# Editing a minibinder against a Chitinophagaceae response regulator

The target is a response regulator from Chitinophagaceae.

Target sequence: MMHPNLVHQHLLLVDDDTDACLLFERALHKIDPLLPFTALFSGESLLIEWSSLKPGILFLDLTLPGKSGLECLAALRADSRNDRIPVIVYSNSVRMTDIAKAYERGANLFIVKPFSQQHLVNALEHVLQMDWTQDCRDRYFINNQFVPFTAGGCVA

Starting binder: SLYVKQSEDDPLVVVGVSAAVSPAEDPEDEGKLVIDLLIQFKNRETGRTFFILVTYEIDADADVEEEVREVARRMFEMFNEEQRRRRRRRRRR

Computed backbone of the complex, before any changes:
């Protein structure tokens, strides 16, 4: 189920790997086959089409031809009108320097690309249920779902 | 909650950790478990939140709770150390 703040919102992915884009779209359609979705394949395309697409959420790969994902993120966040739109870095990188740069440039979430379709579906389902206008929502995952840790100890 | 030793010098604090465990689906990884780990950080000074989601494999006989706790602890320490390092560089410039 999608969070009410994201209902009727357009999802945008920027990733030059067209196979990755197809897998991403397939995973989204397992969650909601009617979800509005656009894939772009370069940072330049993102910056040109940004105002016309008006996405509710952006998934952004760091490795793009020409202008990098981090450069795009910085460009988007230079305009404070874009602060409301969650930007999710969606990357194969596990480098802490990349994670730190994404954070500093205004990303909301860093996803290390899952290596299977089912884990991609699980990650996207979680992301679409988050309230990006509020603090982290408590979520329970059991057998393919996250198990939350609570204050004062491990979840029993 | 994950308890991580925290210093007043840490720019970020962990405010939530969630993990999902499943069997590996790839036949080449048979006998392994897959962890989907979500960590929520909050900036101590600004209140800004940031999330990291990683997926990784562990051996099927591993202590899952301990592995999750250790990975989350290491990511917290590495992220805060990188943030402190980057803050020091900005001050010197």
């Amino acid at each position: 189920m999608m969070h009410p703040n994201l209902v009727h919102q357009h999802l945008l992915l920027v990733d030059d790997d067209t196979d990755a884009c197809l897998l991403f779209e397939r995973a989204l359609h397992k969650i909601d086959p009617l979800l509005p979705f656009t894939a772009l394949f370069s940072g330049e395309s993102l910056l040109i089409e940004w105002s016309s697409l008006k996405p509710g959420i952006l998934f952004l790969d760091l490795t793009l031809p020409g202008k990098s994902g981090l450069e795009c993120l910085a460009a988007l966040r230079a305009d404070s009108r874009n602060d409301r739109i969650p930007v999710i870095v969606y990357s194969n990188s596990v480098r802490m320097t990349d994670i730190a740069k994404a954070y500093e440039r205004g990303a909301n979430l860093f996803i290390v690309k899952p290596f299977s379709q089912q884990h991609l579906v699980n990650a996207l389902e979680h992301v679409l249920q988050m309230d990006w206008t509020q603090d982290c929502r408590d979520r329970y995952f059991i057998n393919n779902q996250f198990v939350p840790f609570t204050a004062g100890g491990c979840v029993a | 909650s994950l308890y991580v030793k925290q210093s007043e010098d840490d720019p970020l604090v962990v405010v939530g950790v969630s993990a999902a465990v499943s069997p590996a689906e790839d036949p080449e990884d048979e006998g392994k478990l897959v962890i989907d780990l979500l960590i929520q950080f909050k900036n101590r000074e600004t209140g800004r939140t940031f999330f990291i989601l990683v997926t990784y494999e562990i051996d099927a006989d591993a202590d899952v709770e301990e592995e999750v706790r250790e990975v989350a602890r290491r990511m917290f320490e590495m992220f805060n150390e990188e943030q402190r390092r980057r803050r020091r560089r900005r001050r010197r410039r």

All structures and binding outcomes here are computed predictions, and none comes from an assay.

## The binder's third strand

The first design combines R48->A and I52->V. The binder's R48 hydrogen-bonds to the backbone of target Y103 and A107 and lies against Y103 and G106, while I52 rests on target I99. Together the edits seem to hurt predicted binding badly. The variant has no reliable placement on the target, and either edit could be responsible.

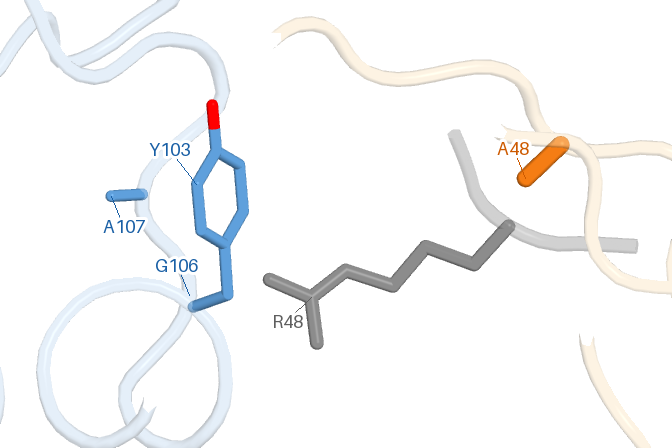
R48->A near target Y103, G106 and A107, with the old side chain gray, the new one orange and target residues blue. In every panel, a dashed line is a polar contact in that particular model; a bond that most other predictions lack is treated as absent in the text.

Next is R48->S alone, replacing that same arginine beside target Y103. Assuming the binder acquires this edit, the complex is expected to be far less stable. Again no dependable pose emerges. Serine can hydrogen-bond, but it probably lacks the reach to stand in for arginine.

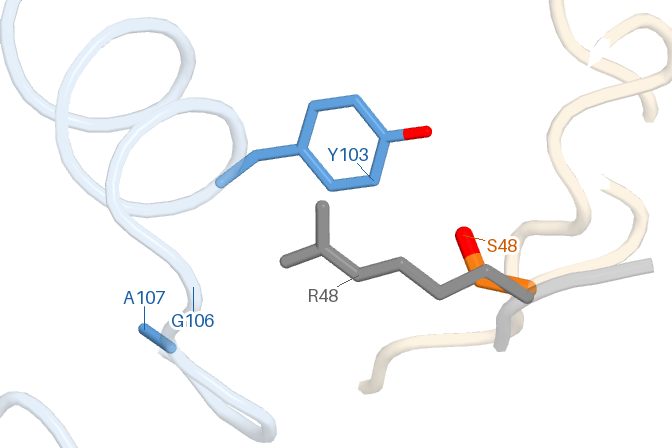
R48->S laid onto the earlier design's pose, with target Y103, G106 and A107.

Now I52->V is tried alone, trimming the side chain that touches target I99. For predicted binding, it is strongly detrimental, and the pose is again uncertain. Valine is just one carbon smaller, so the fit may be very snug, though no new contacts are available to confirm that. The starting binder remains the working design.

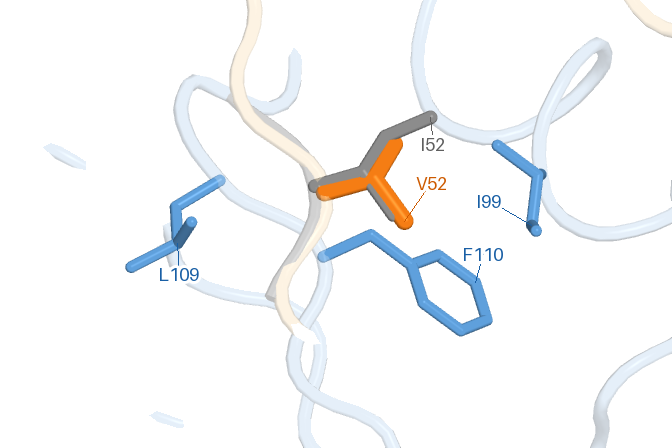
I52->V beside target I99, L109 and F110.

F51->G removes a ring that lies against target L109 and M130, at a position whose backbone pairs with target N108 and F110. Once it is introduced, the binder is predicted to bind more tightly, and this becomes the working design. G51 keeps the backbone pairing, so the ring may have been crowding the strands. The binder's R86 also picks up target K101, while R48 loses its hydrogen bonds to Y103 and A107. Those bonds are apparently dispensable here, even though shortening R48 is costly in the starting binder.

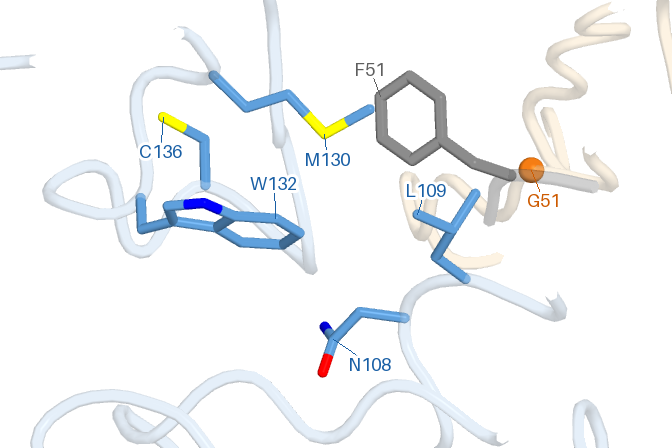
F51->G with target N108, L109, M130, W132 and C136.

## Around the target's Y103 and E104

N43->I, on the binder's second strand, replaces an amide that hydrogen-bonds to target Y103. The prediction for this edit: a much worse binder. Isoleucine still touches the tyrosine, and binder T46 takes up a hydrogen bond to it, but the pose shifts. Binder G51 loses its pairing with target N108, and binder D36 its bond to H119. The amide likely helps hold the binder in register.

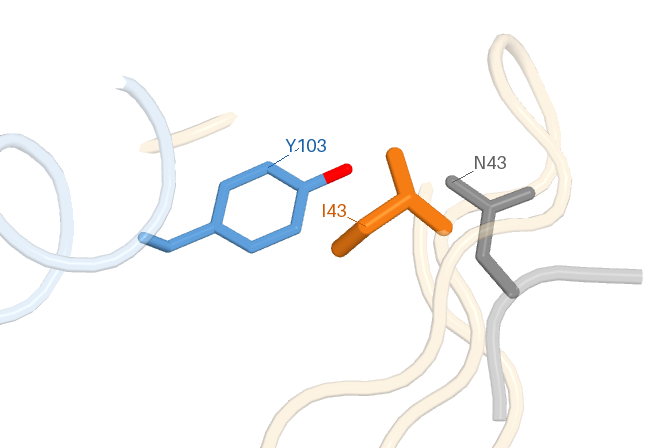
N43->I next to target Y103.

R86->F, on the binder's helix, replaces an arginine that touches target K101 and forms a salt bridge with E104. The modelled hold on the target is neither tighter nor looser, so the edit is not kept. F86 sits against E104 in a shifted pose, and binder R90 also loses its salt bridge to that glutamate. These charge pairs seem to add little, perhaps because water competes for them.

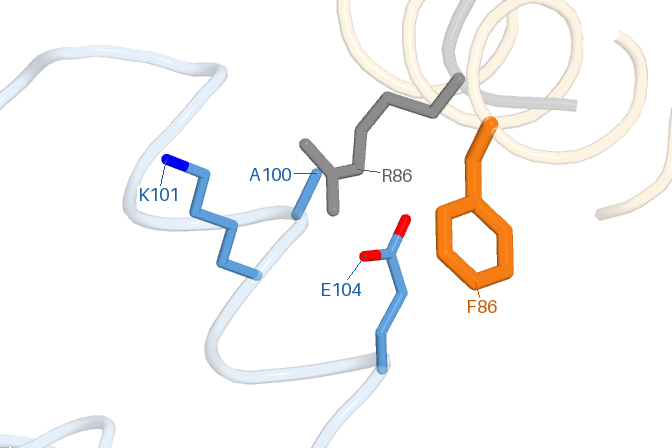
R86->F with target A100, K101 and E104.

## Beside the target's C-terminal loop

T49->S takes a methyl off a third-strand residue that only grazes target N108, R137, D138 and Y140. The change seems to do essentially nothing to predicted binding and is left behind. Serine just brushes target N108 and D135, so this position probably carries little load. Binder Q83 also loses its hydrogen bond to target E104 without apparent cost.

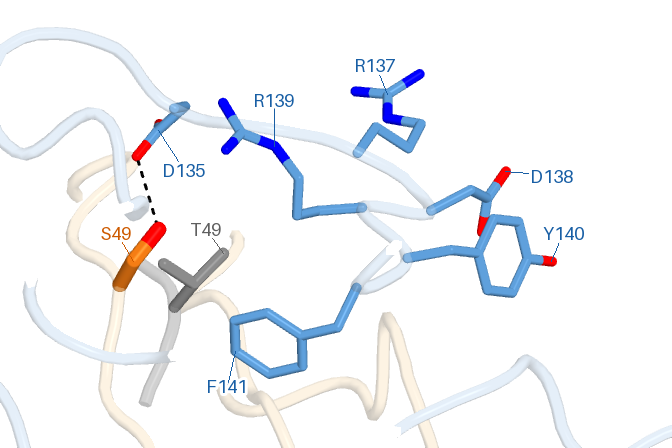
T49->S alongside target D135 and R137 through F141.

Q40->K puts a charge on the second strand, where the glutamine makes only glancing contact with target Y140 and I142. With this edit, the complex should be about as stable as before, by prediction. Lysine finds no lasting partner. The pose shifts and binder R48 regains its bonds to the backbone of target Y103 and A107, with no net benefit. The working design still carries only F51->G.

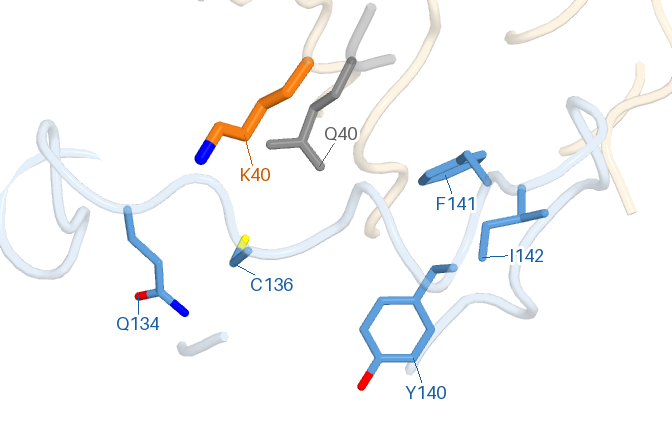
Q40->K near target Q134, C136, Y140, F141 and I142.

## The patch at the target's I99 and Y103

L2->N and F50->L come together. The binder's L2, in its N-terminal loop, has no consistent target contact, whereas F50 nestles among target I99, Y103 and A107 through F110. For binding, the pair is predicted to be highly detrimental. N2 likewise finds no partner, and L50 no longer reaches I99 or F110. Binder N43 and Q83 lose their interactions with Y103 as well. An underfilled pocket is the likelier cause, although the edits are not separated.

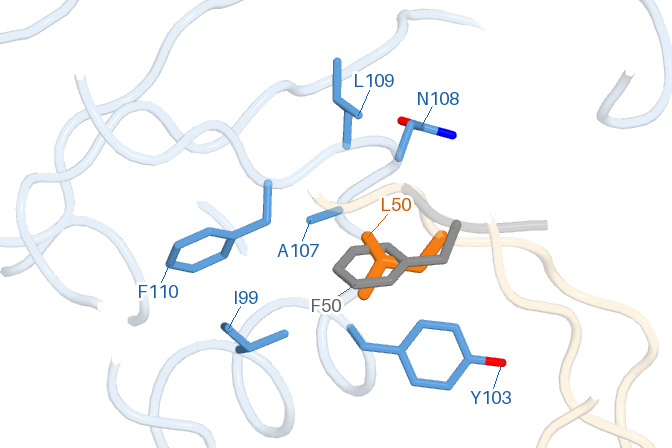
F50->L among target I99, Y103, A107, N108, L109 and F110.

F79->L and Q83->Y both lie on the binder's helix. F79 covers target M96, I99, A100 and Y103, while Q83 leans on Y103 and hydrogen-bonds to E104. Once both are introduced, the modelled binder becomes much weaker. L79 loses Y103, and Y83 touches it but makes no bond to E104. The pose shifts, and binder N43 and D36 lose their bonds to target Y103 and H119. The missing ring at 79, the added bulk at 83, or both could be to blame.

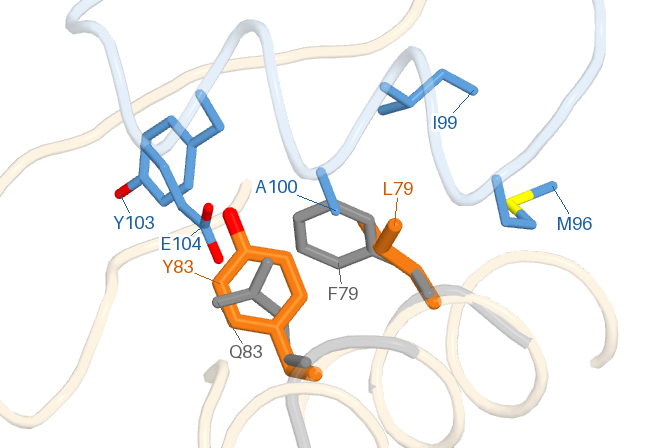
F79->L and Q83->Y facing target M96, I99, A100, Y103 and E104.

## The target's H119 helix and the rim

D36->S shortens a second-strand residue that hydrogen-bonds to target H119 and N122 and touches F146. The predicted result: a better binder, which becomes the working design. The pose shifts, and S36 rests on N122 and hydrogen-bonds to target H126 through both backbone and side chain. Binder S18, S22 and P23 gain hydrogen bonds to target H126, N122 and Q118, respectively. A small, uncharged side chain plausibly lets the sheet settle along this helix, outweighing lost contacts such as binder T55 with target F115.

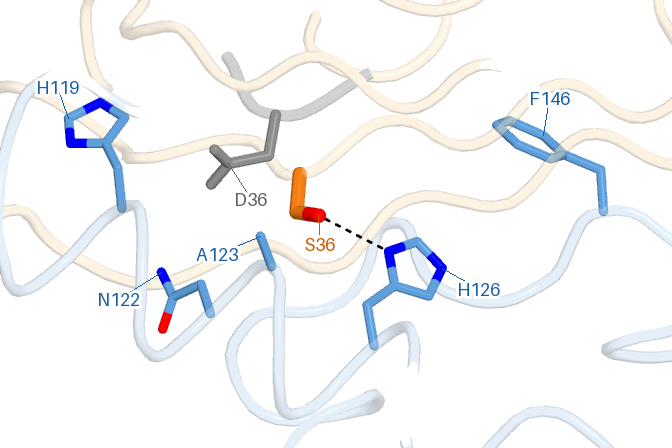
D36->S with target H119, N122, A123, H126 and F146.

The next edit is E65->M, at a position on the binder's helix with no persistent target contact. The expected effect on the binder's hold is negligible, and the edit is not carried forward. Methionine makes no stable contact either, so its hydrophobic surface presumably goes unused.

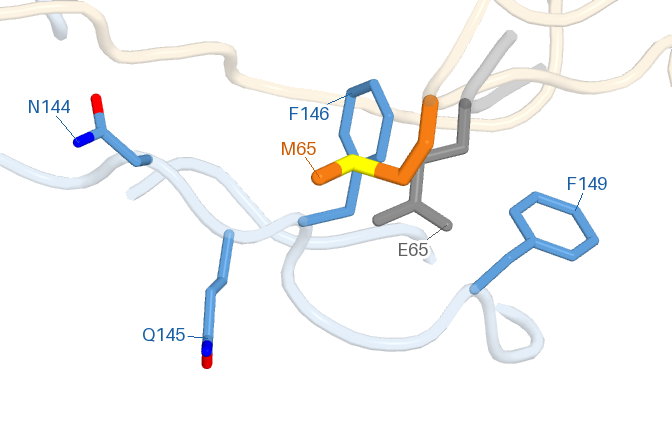
E65->M near target N144, Q145, F146 and F149.

## The target's helical faces

F50->V, alone this time, replaces the ring that spans target I99, Y103 and A107 through F110. The change seems to hurt predicted binding severely. Valine reaches only Y103, and binder F79 and Q83 lose contact with that tyrosine. As with leucine, the side chain looks too small, which suggests that the ring both fills the pocket and organizes the packing around it.

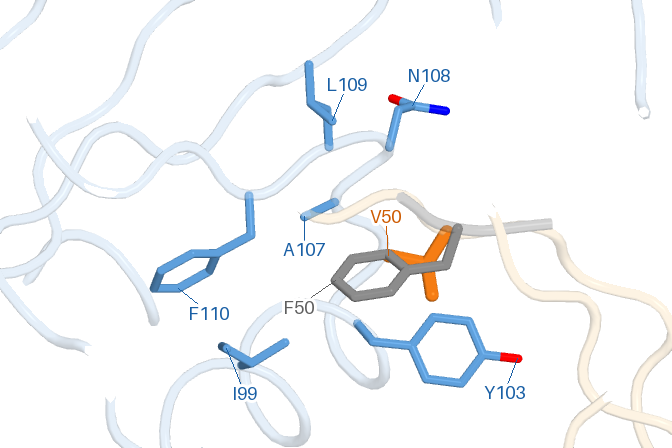
F50->V with target I99, Y103, A107, N108, L109 and F110.

F76->N and Q83->M are paired on the binder's helix. F76 has no regular contact with the target, and Q83 touches target Y103 and hydrogen-bonds to E104. Assuming the binder acquires both, the complex is predicted to be more stable, so both enter the working design. N76 stays clear of the target, while M83 lies across A100 and Y103. Binder L12, R48 and M75 gain contacts with target Y103, G106 and M96, respectively. A flexible, nonpolar side chain may suit this patch better than an amide, but F76->N could contribute by repositioning the helix, so neither edit gets sole credit.

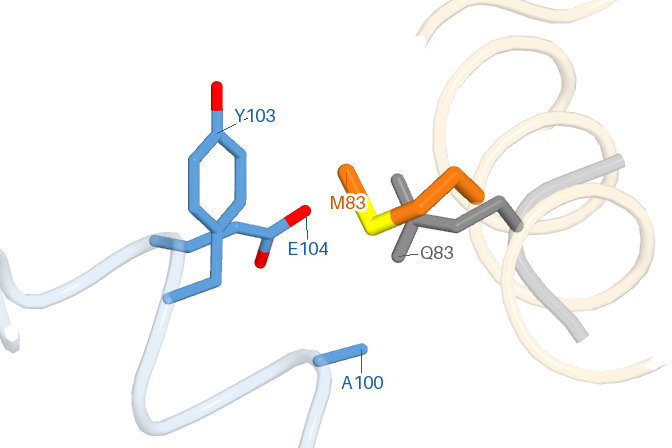
Q83->M beside target A100, Y103 and E104.

V34->I adds a carbon to a second-strand residue that touches target Q118 and H119. For binding, the edit is computed to be roughly neutral, and it is not kept. Isoleucine meets the same residues, so the extra carbon appears to find nothing new.

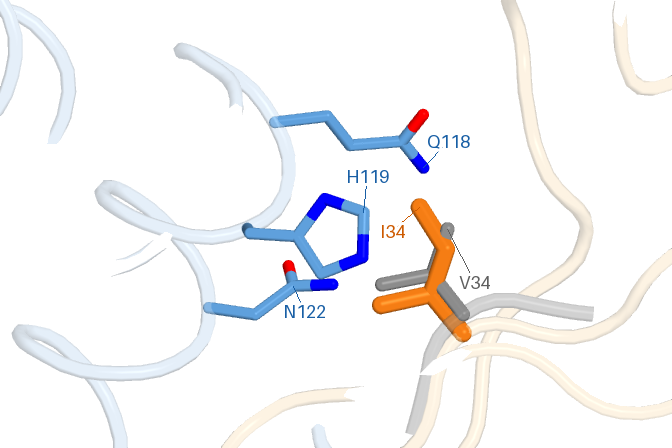
V34->I with target Q118, H119 and N122.

## What this target wants from a binder

The best design carries D36->S, F51->G, F76->N and Q83->M. It is predicted to bind far better than the starting binder, with a confidently modelled interface.

Final binder: SLYVKQSEDDPLVVVGVSAAVSPAEDPEDEGKLVISLLIQFKNRETGRTFGILVTYEIDADADVEEEVREVARRMNEMFNEEMRRRRRRRRRR

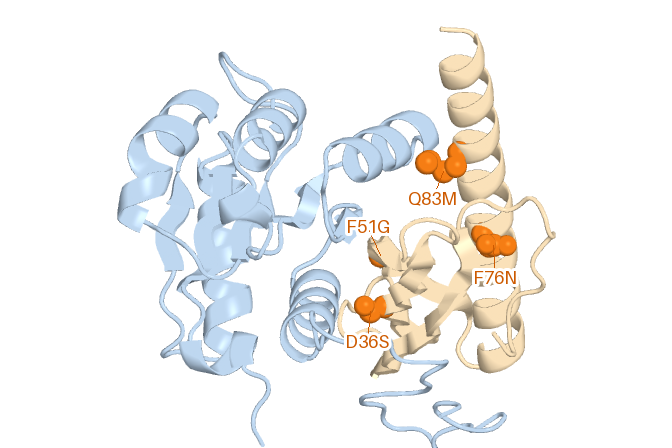
The whole final complex, with the target pale blue, the binder pale orange and side chains that differ from the start as orange spheres.

The predictions favor a binder that extends the target's sheet, with the backbones of binder G51 and L53 pairing with target N108, F110 and V112. Glycine does better than phenylalanine at 51. In the final model, the binder's first strand also pairs with the target's loop from R137 to N143.

Beside the sheet, the target's M96, I99, A100 and Y103 form a patch that favors well-fitted hydrophobic side chains: phenylalanine at binder 50, isoleucine at 52 and, on evidence from paired edits only, phenylalanine at 79 and methionine at 83, the latter alongside N76. At the edge of that patch, the models prefer the polar N43 and the long R48. Against the target's N122 and H126, they prefer a small serine to aspartate at binder 36.

The edits to avoid are those that shrink binder 48, 50 or 52, put isoleucine at 43, or combine L79 with Y83. The substitutions tried at 34, 40, 49, 65 and 86 make little predicted difference, even when salt bridges to target E104 are lost.